# Designing a nanobody against a Rickettsia phage gp6-like head-tail connector family protein

Target sequence: MFKKNNFQITKIFPQEVWSLEQVKNYMRVEANYDDDLILGLIDAAITAAENFTKLNFISKQIKFVCNIYGKREFLLKYNPVLRILKVTKKFKDQENEITLDDYVIDQNILALTKSLNNEELTVEYISGYDKDNIPHAIKHGIMLHIAEMYDRQAQNCVGLSKEVKNLYLPYRNIRM

Starting nanobody: EVQLVESGGGLVQAGGSLRLSCVASGINIKNGLMAWYRQPPGNERDWVATIFGDEPAYADSVKGRFTVSRDNAKNTLYLQMNSLEPEDTATYYCWDGFRKIWGQGTLVTVSS

Predicted complex (target, then binder):
Amino acid sequence: MFKKNNFQITKIFPQEVWSLEQVKNYMRVEANYDDDLILGLIDAAITAAENFTKLNFISKQIKFVCNIYGKREFLLKYNPVLRILKVTKKFKDQENEITLDDYVIDQNILALTKSLNNEELTVEYISGYDKDNIPHAIKHGIMLHIAEMYDRQAQNCVGLSKEVKNLYLPYRNIRM
Amino acid sequence: EVQLVESGGGLVQAGGSLRLSCVASGINIKNGLMAWYRQPPGNERDWVATIFGDEPAYADSVKGRFTVSRDNAKNTLYLQMNSLEPEDTATYYCWDGFRKIWGQGTLVTVSS
Repeated sequence: MFKKNNFQITKIFPQEVWSLEQVKNYMRVEANYDDDLILGLIDAAITAAENFTKLNFISKQIKFVCNIYGKREFLLKYNPVLRILKVTKKFKDQENEITLDDYVIDQNILALTKSLNNEELTVEYISGYDKDNIPHAIKHGIMLHIAEMYDRQAQNCVGLSKEVKNLYLPYRNIRM
Repeated sequence: EVQLVESGGGLVQAGGSLRLSCVASGINIKNGLMAWYRQPPGNERDWVATIFGDEPAYADSVKGRFTVSRDNAKNTLYLQMNSLEPEDTATYYCWDGFRKIWGQGTLVTVSS
């Protein structure tokens, strides 16, 4: 029986993978009239990398709510799980925080140490990377992709090039 | 004419080392995004390493064994390959990411 799980992005952290000036330097663009376009391309390239890899490179705070129904393991959908902020359980309008002794986290699976029936579980966590830990291969692929989209003379394509995909492939399929 | 020319390939025993060079002419590779790719026999071309400015990145299969570097004065990209394994057997290609230019490749064969 498929159970309804509810994931909500409650915060997106302000992060910069590449500055506008870094991108302009790479592409050898000195004028400012395309600045808004380039900012949009930066956002588009990051989104494409996140969609392809199924990872968040811009960190997001996630709230996950589900009914336990005797389950002990819960898949945290947004990856990678950077840190758990808070785990609570609710029974008959009583809400209690679960301590570190009551669960473990293995990659993106949260496992309770004992089964809890008829309770609602809420998990608040950060998915993503700390700013300086975004893999260089991802940053390089994002830069390449921005430049590919900006080069309108050679491209009618909106997808990832083979070279960019190759940089992202090692990060793909880290436990869905 | 714009060219990337790889050299330094050859036959080497497992556990050995090679250093590949990629000499650029007609373009300046200073601080640009450059990469090494390889094509094993009968397979697709796979990413090995990139370098942008002075920050390298490596595929998991070569991390800790290979080092990419650049000499701006010689306009040359290097790949130092240590602890070579038979699985490293491939034609190695230099790539300029900005201009989308490939070298002609240099064959590396690692014998057991």

The site on the target is mostly helical. It combines aromatic and hydrophobic residues (Trp18, Tyr26, Met143, Leu144, Leu167) with two histidines (His136, His140) and charged residues such as Arg28, Glu148 and Glu163. The nanobody meets it with all three binding loops, CDR1 to CDR3, and part of its framework.

Every structure and binding effect described here is computed, not measured. Numbering runs sequentially along each chain rather than by an antibody scheme. All substitutions are in the binder, and each variant is built from and compared with the baseline, the best design so far.

## 1. Phenylalanine 98 to aspartate

Binder Phe98, in CDR3, rests against target Tyr26, Met27 and Arg28, with a backbone hydrogen bond to Tyr26. Does an aspartate variant outperform the baseline?

No, it is predicted to underperform badly, and no reliable binding pose emerges. A small charged group probably cannot replace the ring's packing.

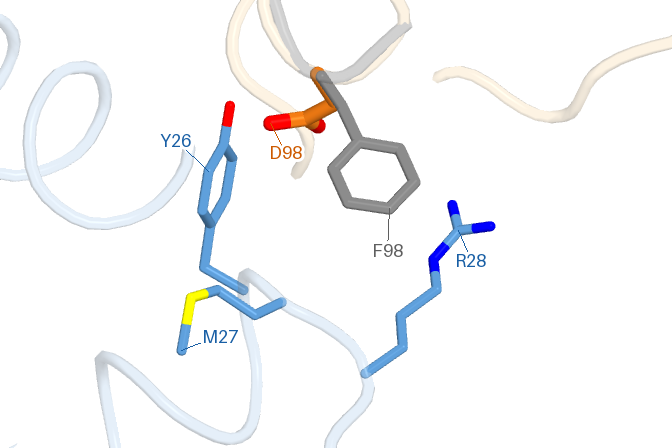
Phenylalanine 98 to aspartate, overlaid on the baseline pose, with the old side chain gray, the new one orange, and target Tyr26, Met27 and Arg28 blue. Here and below, any dashes link polar atoms that lie close in one sampled model; the text counts only contacts that most of the models share.

## 2. Tryptophan 95 to tyrosine

Binder Trp95, in CDR3, lies against target Leu144 and Glu163. Is tyrosine here one to keep or cut?

Cut; predicted binding worsens, and the pose is uncertain. The smaller ring may cover this patch less well.

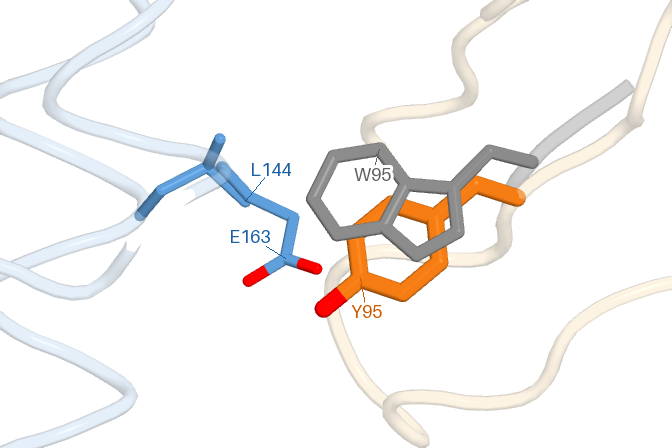
Tryptophan 95 to tyrosine, beside target Leu144 and Glu163.

## 3. Glutamate 55 to arginine

Binder Glu55, in CDR2, leans on target His136. What does arginine do to binding?

It greatly weakens predicted binding and leaves no dependable pose. A long, positive side chain may suit the target's histidines and nearby Lys139 poorly.

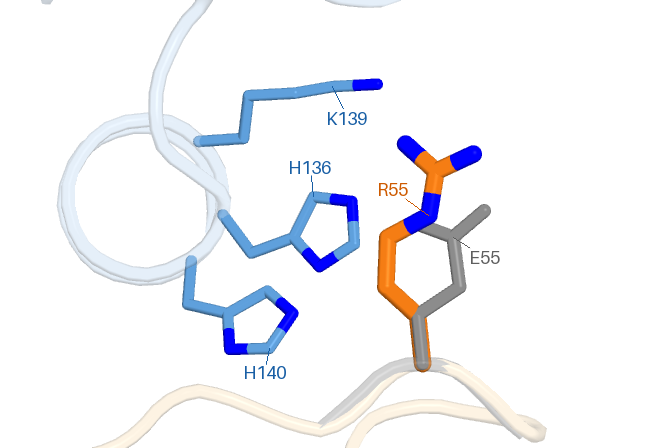
Glutamate 55 to arginine, overlaid on the baseline pose near target His136, Lys139 and His140.

## 4. Leucine 33 to phenylalanine, proline 56 to leucine

Binder Leu33, in CDR1, contacts target Tyr26, His140 and Leu144, while binder Pro56, in CDR2, has a backbone hydrogen bond to target His136. Does this variant beat the baseline?

No, it falls far behind in the prediction. Without a trustworthy pose, the contacts cannot show which substitution is responsible.

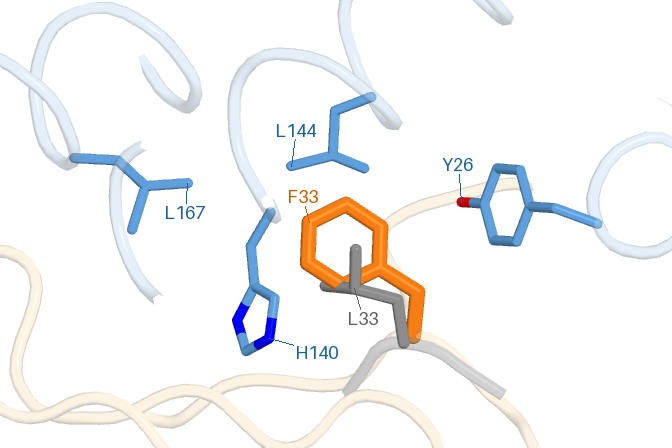
Leucine 33 to phenylalanine, overlaid on the baseline pose among target Tyr26, His140, Leu144 and Leu167.

## 5. Leucine 33 to isoleucine, glycine 97 to leucine

Binder Leu33 sits against target Tyr26, His140 and Leu144, and binder Gly97, in CDR3, just grazes the same tyrosine and leucine. Should this pair stay or go?

It goes; computed binding is much worse, with no clear pose. Altered branching or added bulk could crowd the shared patch.

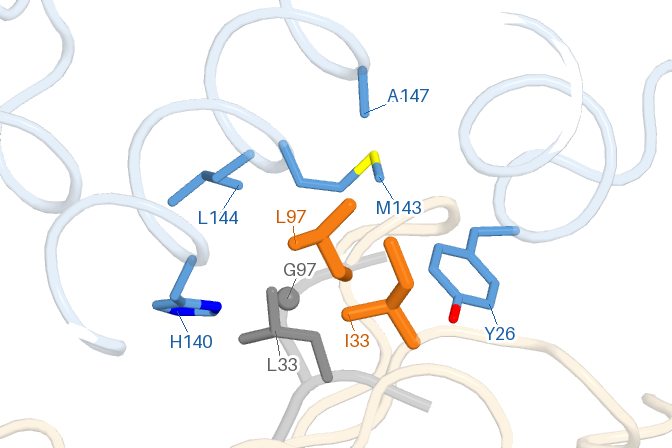
Leucine 33 to isoleucine and glycine 97 to leucine, near target Tyr26, His140 and Leu144.

## 6. Proline 56 to leucine, lysine 100 to arginine

Binder Pro56 bonds through its backbone to target His136, and binder Lys100, in CDR3, forms a salt bridge with target Glu148. How does binding respond to these substitutions?

It is predicted to weaken sharply, and the pose is unresolved. Arginine preserves the charge, so losing proline is the likelier cause, though this variant cannot separate them.

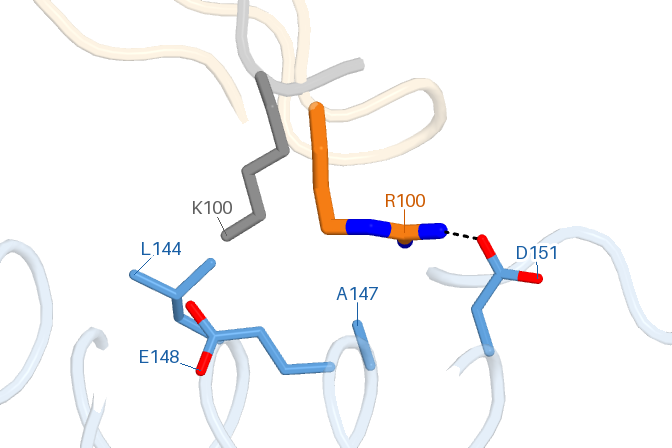
Lysine 100 to arginine, near target Glu148 and Asp151.

## 7. Proline 56 to lysine

Here binder Pro56, next to target His136, changes alone. Does lysine outperform it?

No, modelled binding is far poorer, with no reliable placement on the target. Proline restricts the backbone and may hold CDR2 in a useful shape.

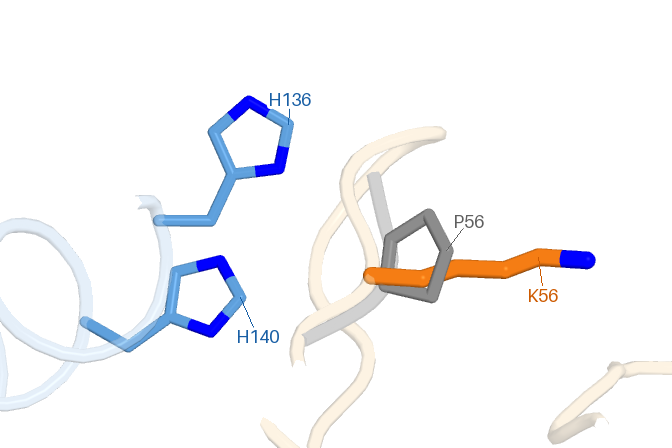
Proline 56 to lysine, overlaid on the baseline pose beside target His136 and His140.

## 8. Asparagine 28 to serine, phenylalanine 98 to arginine

Binder Asn28, in CDR1, only brushes target Arg28, while binder Phe98 covers target Tyr26, Met27 and Arg28. What is the call on this pair?

Cut; predicted binding drops steeply, and the pose is in doubt. Trading a ring for a positive charge beside the target's arginine is a plausible cause, but the serine may contribute.

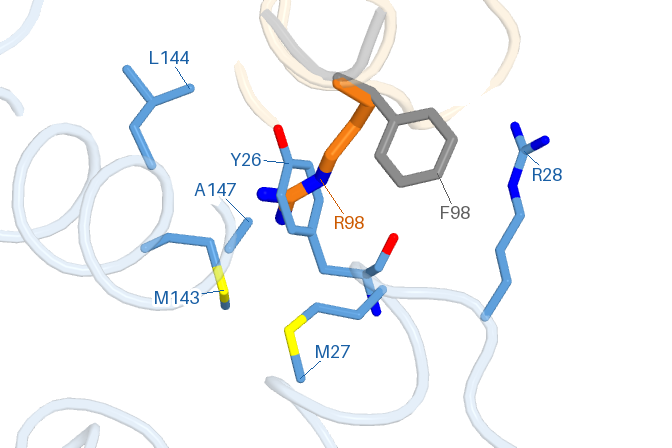
Phenylalanine 98 to arginine, overlaid on the baseline pose near target Tyr26, Met27 and Arg28.

## 9. Proline 56 to threonine

Binder Pro56, with its backbone bond to target His136, gives way to a small polar residue. What does that do to binding?

It weakens computed binding greatly, again without a dependable pose. Short threonine and long lysine both fail, which suggests that proline's ring is what matters.

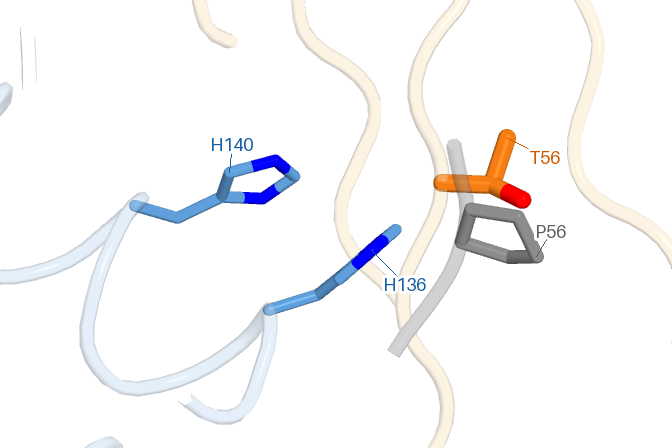
Proline 56 to threonine, beside target His136 and His140.

## 10. Phenylalanine 98 to isoleucine, arginine 99 to glutamate

Binder Phe98 contacts target Tyr26, Met27 and Arg28, and its neighbour Arg99 puts a like charge near that arginine. Does this variant outperform the baseline?

No, it is expected to bind far less well, and its pose is uncertain. Any benefit from relieving the repulsion may be outweighed by losing the ring.

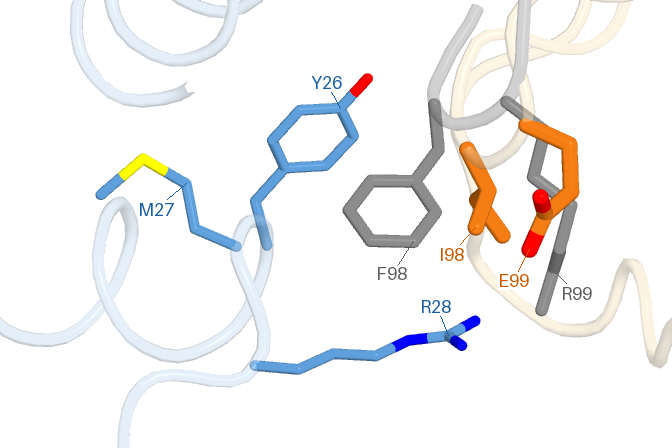
Phenylalanine 98 to isoleucine and arginine 99 to glutamate, overlaid on the baseline pose near target Tyr26, Met27 and Arg28.

## 11. Phenylalanine 52 to tryptophan

Binder Phe52, in CDR2, nestles among target Trp18, Tyr26, His140 and Met143. Is tryptophan worth keeping?

No; predicted binding is much worse, and no convincing pose appears. The double ring is probably too large for this space.

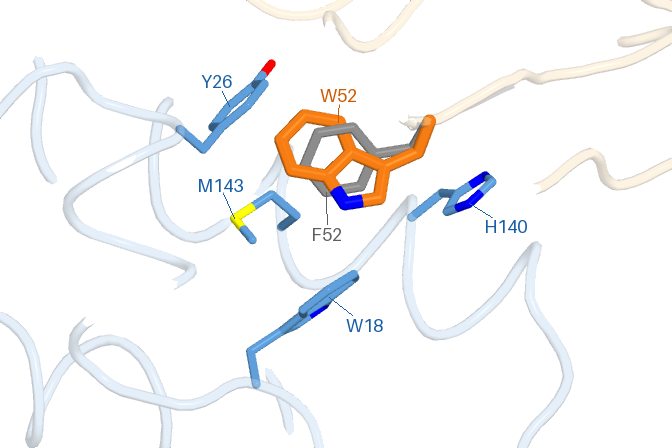
Phenylalanine 52 to tryptophan, overlaid on the baseline pose among target Trp18, Tyr26, His140 and Met143.

## 12. Alanine 57 to tryptophan, phenylalanine 98 to tryptophan

Binder Ala57, in CDR2, fits against target His136 and Ala137, and binder Phe98 against target Tyr26, Met27 and Arg28. What do two tryptophans do to binding?

They weaken it severely in the model, leaving the pose unresolved. Either position could be short of room.

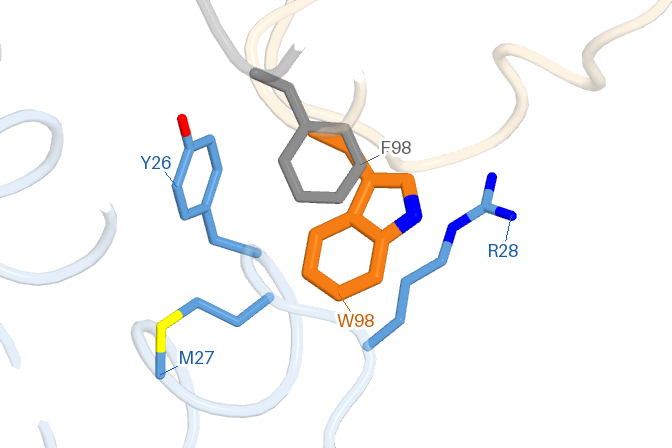
Phenylalanine 98 to tryptophan, beside target Tyr26, Met27 and Arg28.

## 13. Leucine 33 to methionine, arginine 99 to isoleucine

Binder Leu33 touches target Tyr26, His140 and Leu144, and binder Arg99 lies near target Arg28. Does this pair improve on the baseline?

No, predicted binding is far weaker, with no reliable contacts to explain why. Once again, removing the like charge is not enough to carry a double substitution.

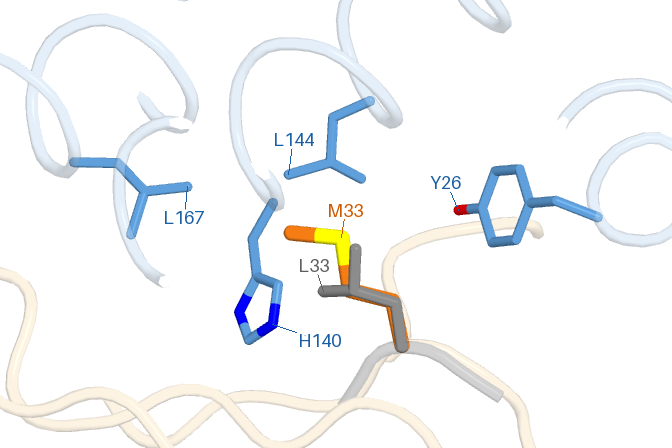
Leucine 33 to methionine, overlaid on the baseline pose among target Tyr26, His140, Leu144 and Leu167.

## 14. Threonine 50 to valine, isoleucine 51 to lysine

In the binder's CDR2, Thr50 hydrogen-bonds to target His140 and contacts target Leu167, while Ile51 scarcely reaches that histidine. Keep this pair, or cut it?

Cut; computed binding worsens greatly, and the pose is unclear. Valine lacks the bonding hydroxyl, and lysine may disturb the nanobody's own packing.

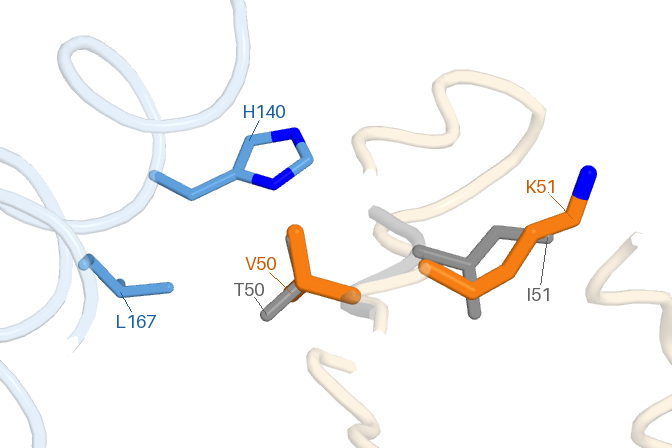
Threonine 50 to valine and isoleucine 51 to lysine, overlaid on the baseline pose near target His140 and Leu167.

## 15. Glutamate 55 to aspartate, lysine 100 to arginine

Binder Glu55 rests on target His136, and binder Lys100 pairs with target Glu148. What do these substitutions do to binding?

They strengthen predicted binding, and both enter the baseline. Binder Asp55 still rests on target His136 and now hydrogen-bonds to it and to His140, adding a backbone bond to the latter. Binder Arg100 forms a salt bridge with target Asp151. Elsewhere in the binder, Leu33 gains target Met143, Phe98 stops packing against target Tyr26, and Pro56 loses its backbone bond.

The shorter acid probably places its carboxylate where both histidines can reach it. Neither substitution is tested alone, however, so the gain belongs to the pair.

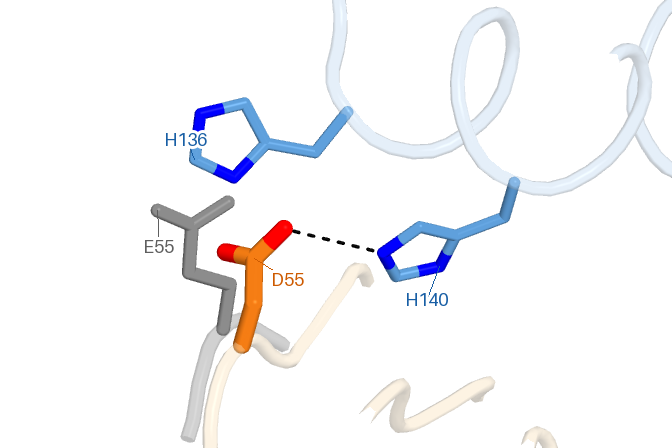
Glutamate 55 to aspartate, beside target His136 and His140.

## 16. Phenylalanine 52 to leucine

Binder Phe52 still sits among target Trp18, Tyr26, His140 and Met143. Does a leucine variant outperform the new baseline?

Yes, it is predicted to bind better, and it becomes the baseline. Leucine keeps all four partners. Binder Phe98 regains target Tyr26 and adds Met143, and binder Lys30 gains a backbone hydrogen bond to target Arg28. In exchange, binder Leu33 loses target Tyr26 and Met143, and binder Tyr37 loses its bond to the backbone of target Glu163.

Taken with the tryptophan result, this suggests that a smaller hydrophobic side chain lets the neighbouring loops settle more comfortably.

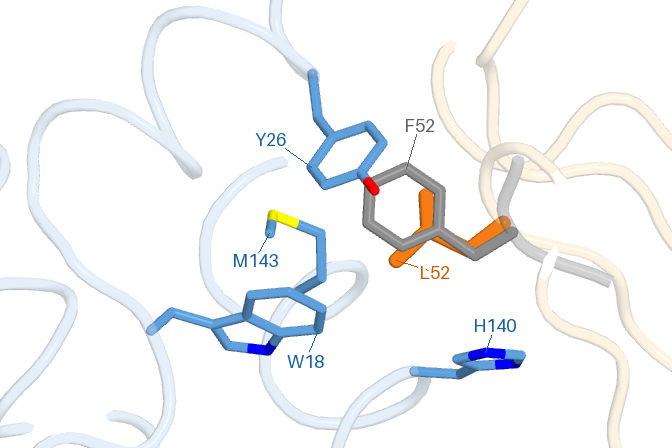
Phenylalanine 52 to leucine, among target Trp18, Tyr26, His140 and Met143.

## 17. Leucine 33 to isoleucine, phenylalanine 98 to asparagine

Binder Leu33 now contacts target His140 and Leu144, and binder Phe98 covers target Tyr26, Met143 and Ala147. Should these substitutions be kept?

No; modelled binding is much worse. Binder Ile33 adds target Tyr26 and Met143, and the framework gains contacts, but binder Asn98 offers only a hydrogen bond to target Tyr26. Binder Leu52 loses target Met143, and binder Asn28 and Lys30 lose their backbone bonds to target Arg28. The added contacts apparently cannot make up for the lost ring and loop bonds.

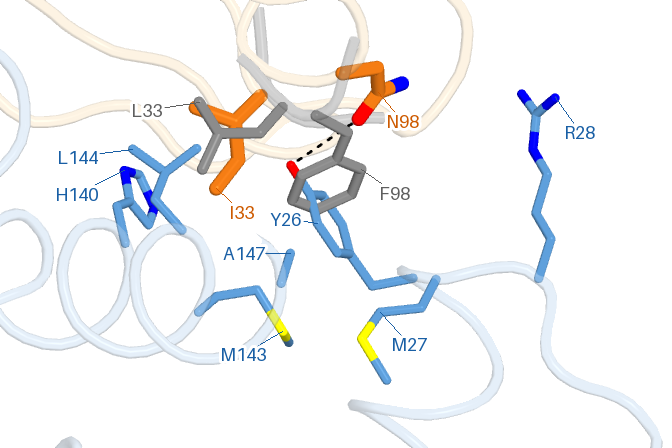
Leucine 33 to isoleucine and phenylalanine 98 to asparagine, near target Tyr26, His140, Met143, Leu144 and Ala147.

## 18. Asparagine 31 to proline, proline 56 to leucine

Binder Asn31, in CDR1, skims target Tyr26, and binder Pro56 now only grazes target His136 and His140. How do these substitutions affect binding?

They weaken predicted binding greatly. Binder Pro31 settles against target Arg28, but binder Asn28 and Lys30 lose their backbone bonds to it. Binder Leu56 makes little contact, and binder Asp55 trades its backbone bond to target His140 for packing. Adding one proline and removing another may reshape both loops.

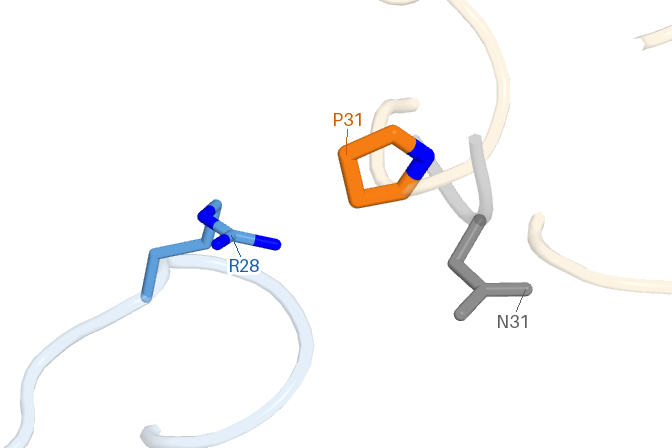
Asparagine 31 to proline, beside target Arg28.

## The final design

Variant 16 is the best overall, with far better predicted binding than the start and a confidently modelled interface. It carries glutamate 55 to aspartate, lysine 100 to arginine and phenylalanine 52 to leucine.

Final sequence: EVQLVESGGGLVQAGGSLRLSCVASGINIKNGLMAWYRQPPGNERDWVATILGDDPAYADSVKGRFTVSRDNAKNTLYLQMNSLEPEDTATYYCWDGFRRIWGQGTLVTVSS

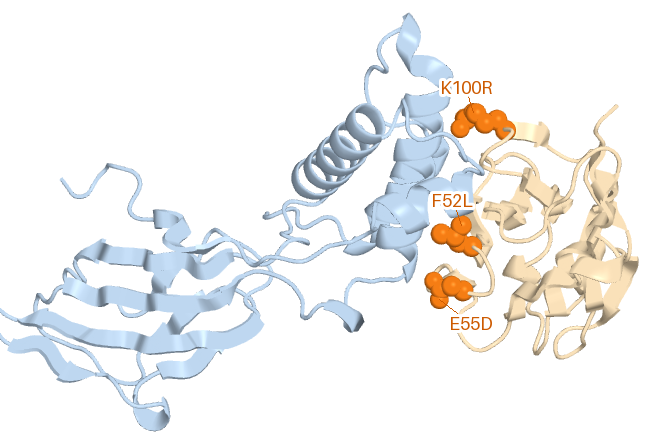
The final complex, with the target pale blue, the binder pale orange and the side chains that differ from the start as orange spheres.

## What this target wants from a binder

The predictions favor well-sized hydrophobic side chains over the target patch around Tyr26, Met143 and Leu144. At binder position 52, leucine does better than phenylalanine, and tryptophan far worse. Binder Trp95 does better than tyrosine, and every variant replacing binder Phe98 or Leu33 loses, although Leu33 never changes alone.

At the target's histidines, they favor short hydrogen-bonding side chains, binder Thr50 and Asp55, with Pro56 retained, probably for loop shape. Binder position 100 supplies a positive charge to the target's acidic edge, reaching Asp151 in variant 15 and Glu148 in the final design. The binder's framework adds Tyr37 and Trp102 against target Glu163, and Trp47 against target Leu167, though none of these is varied.

The predictions argue against extra bulk at binder position 52, arginine at 55, a charged or polar residue at 98, and replacing the proline at 56.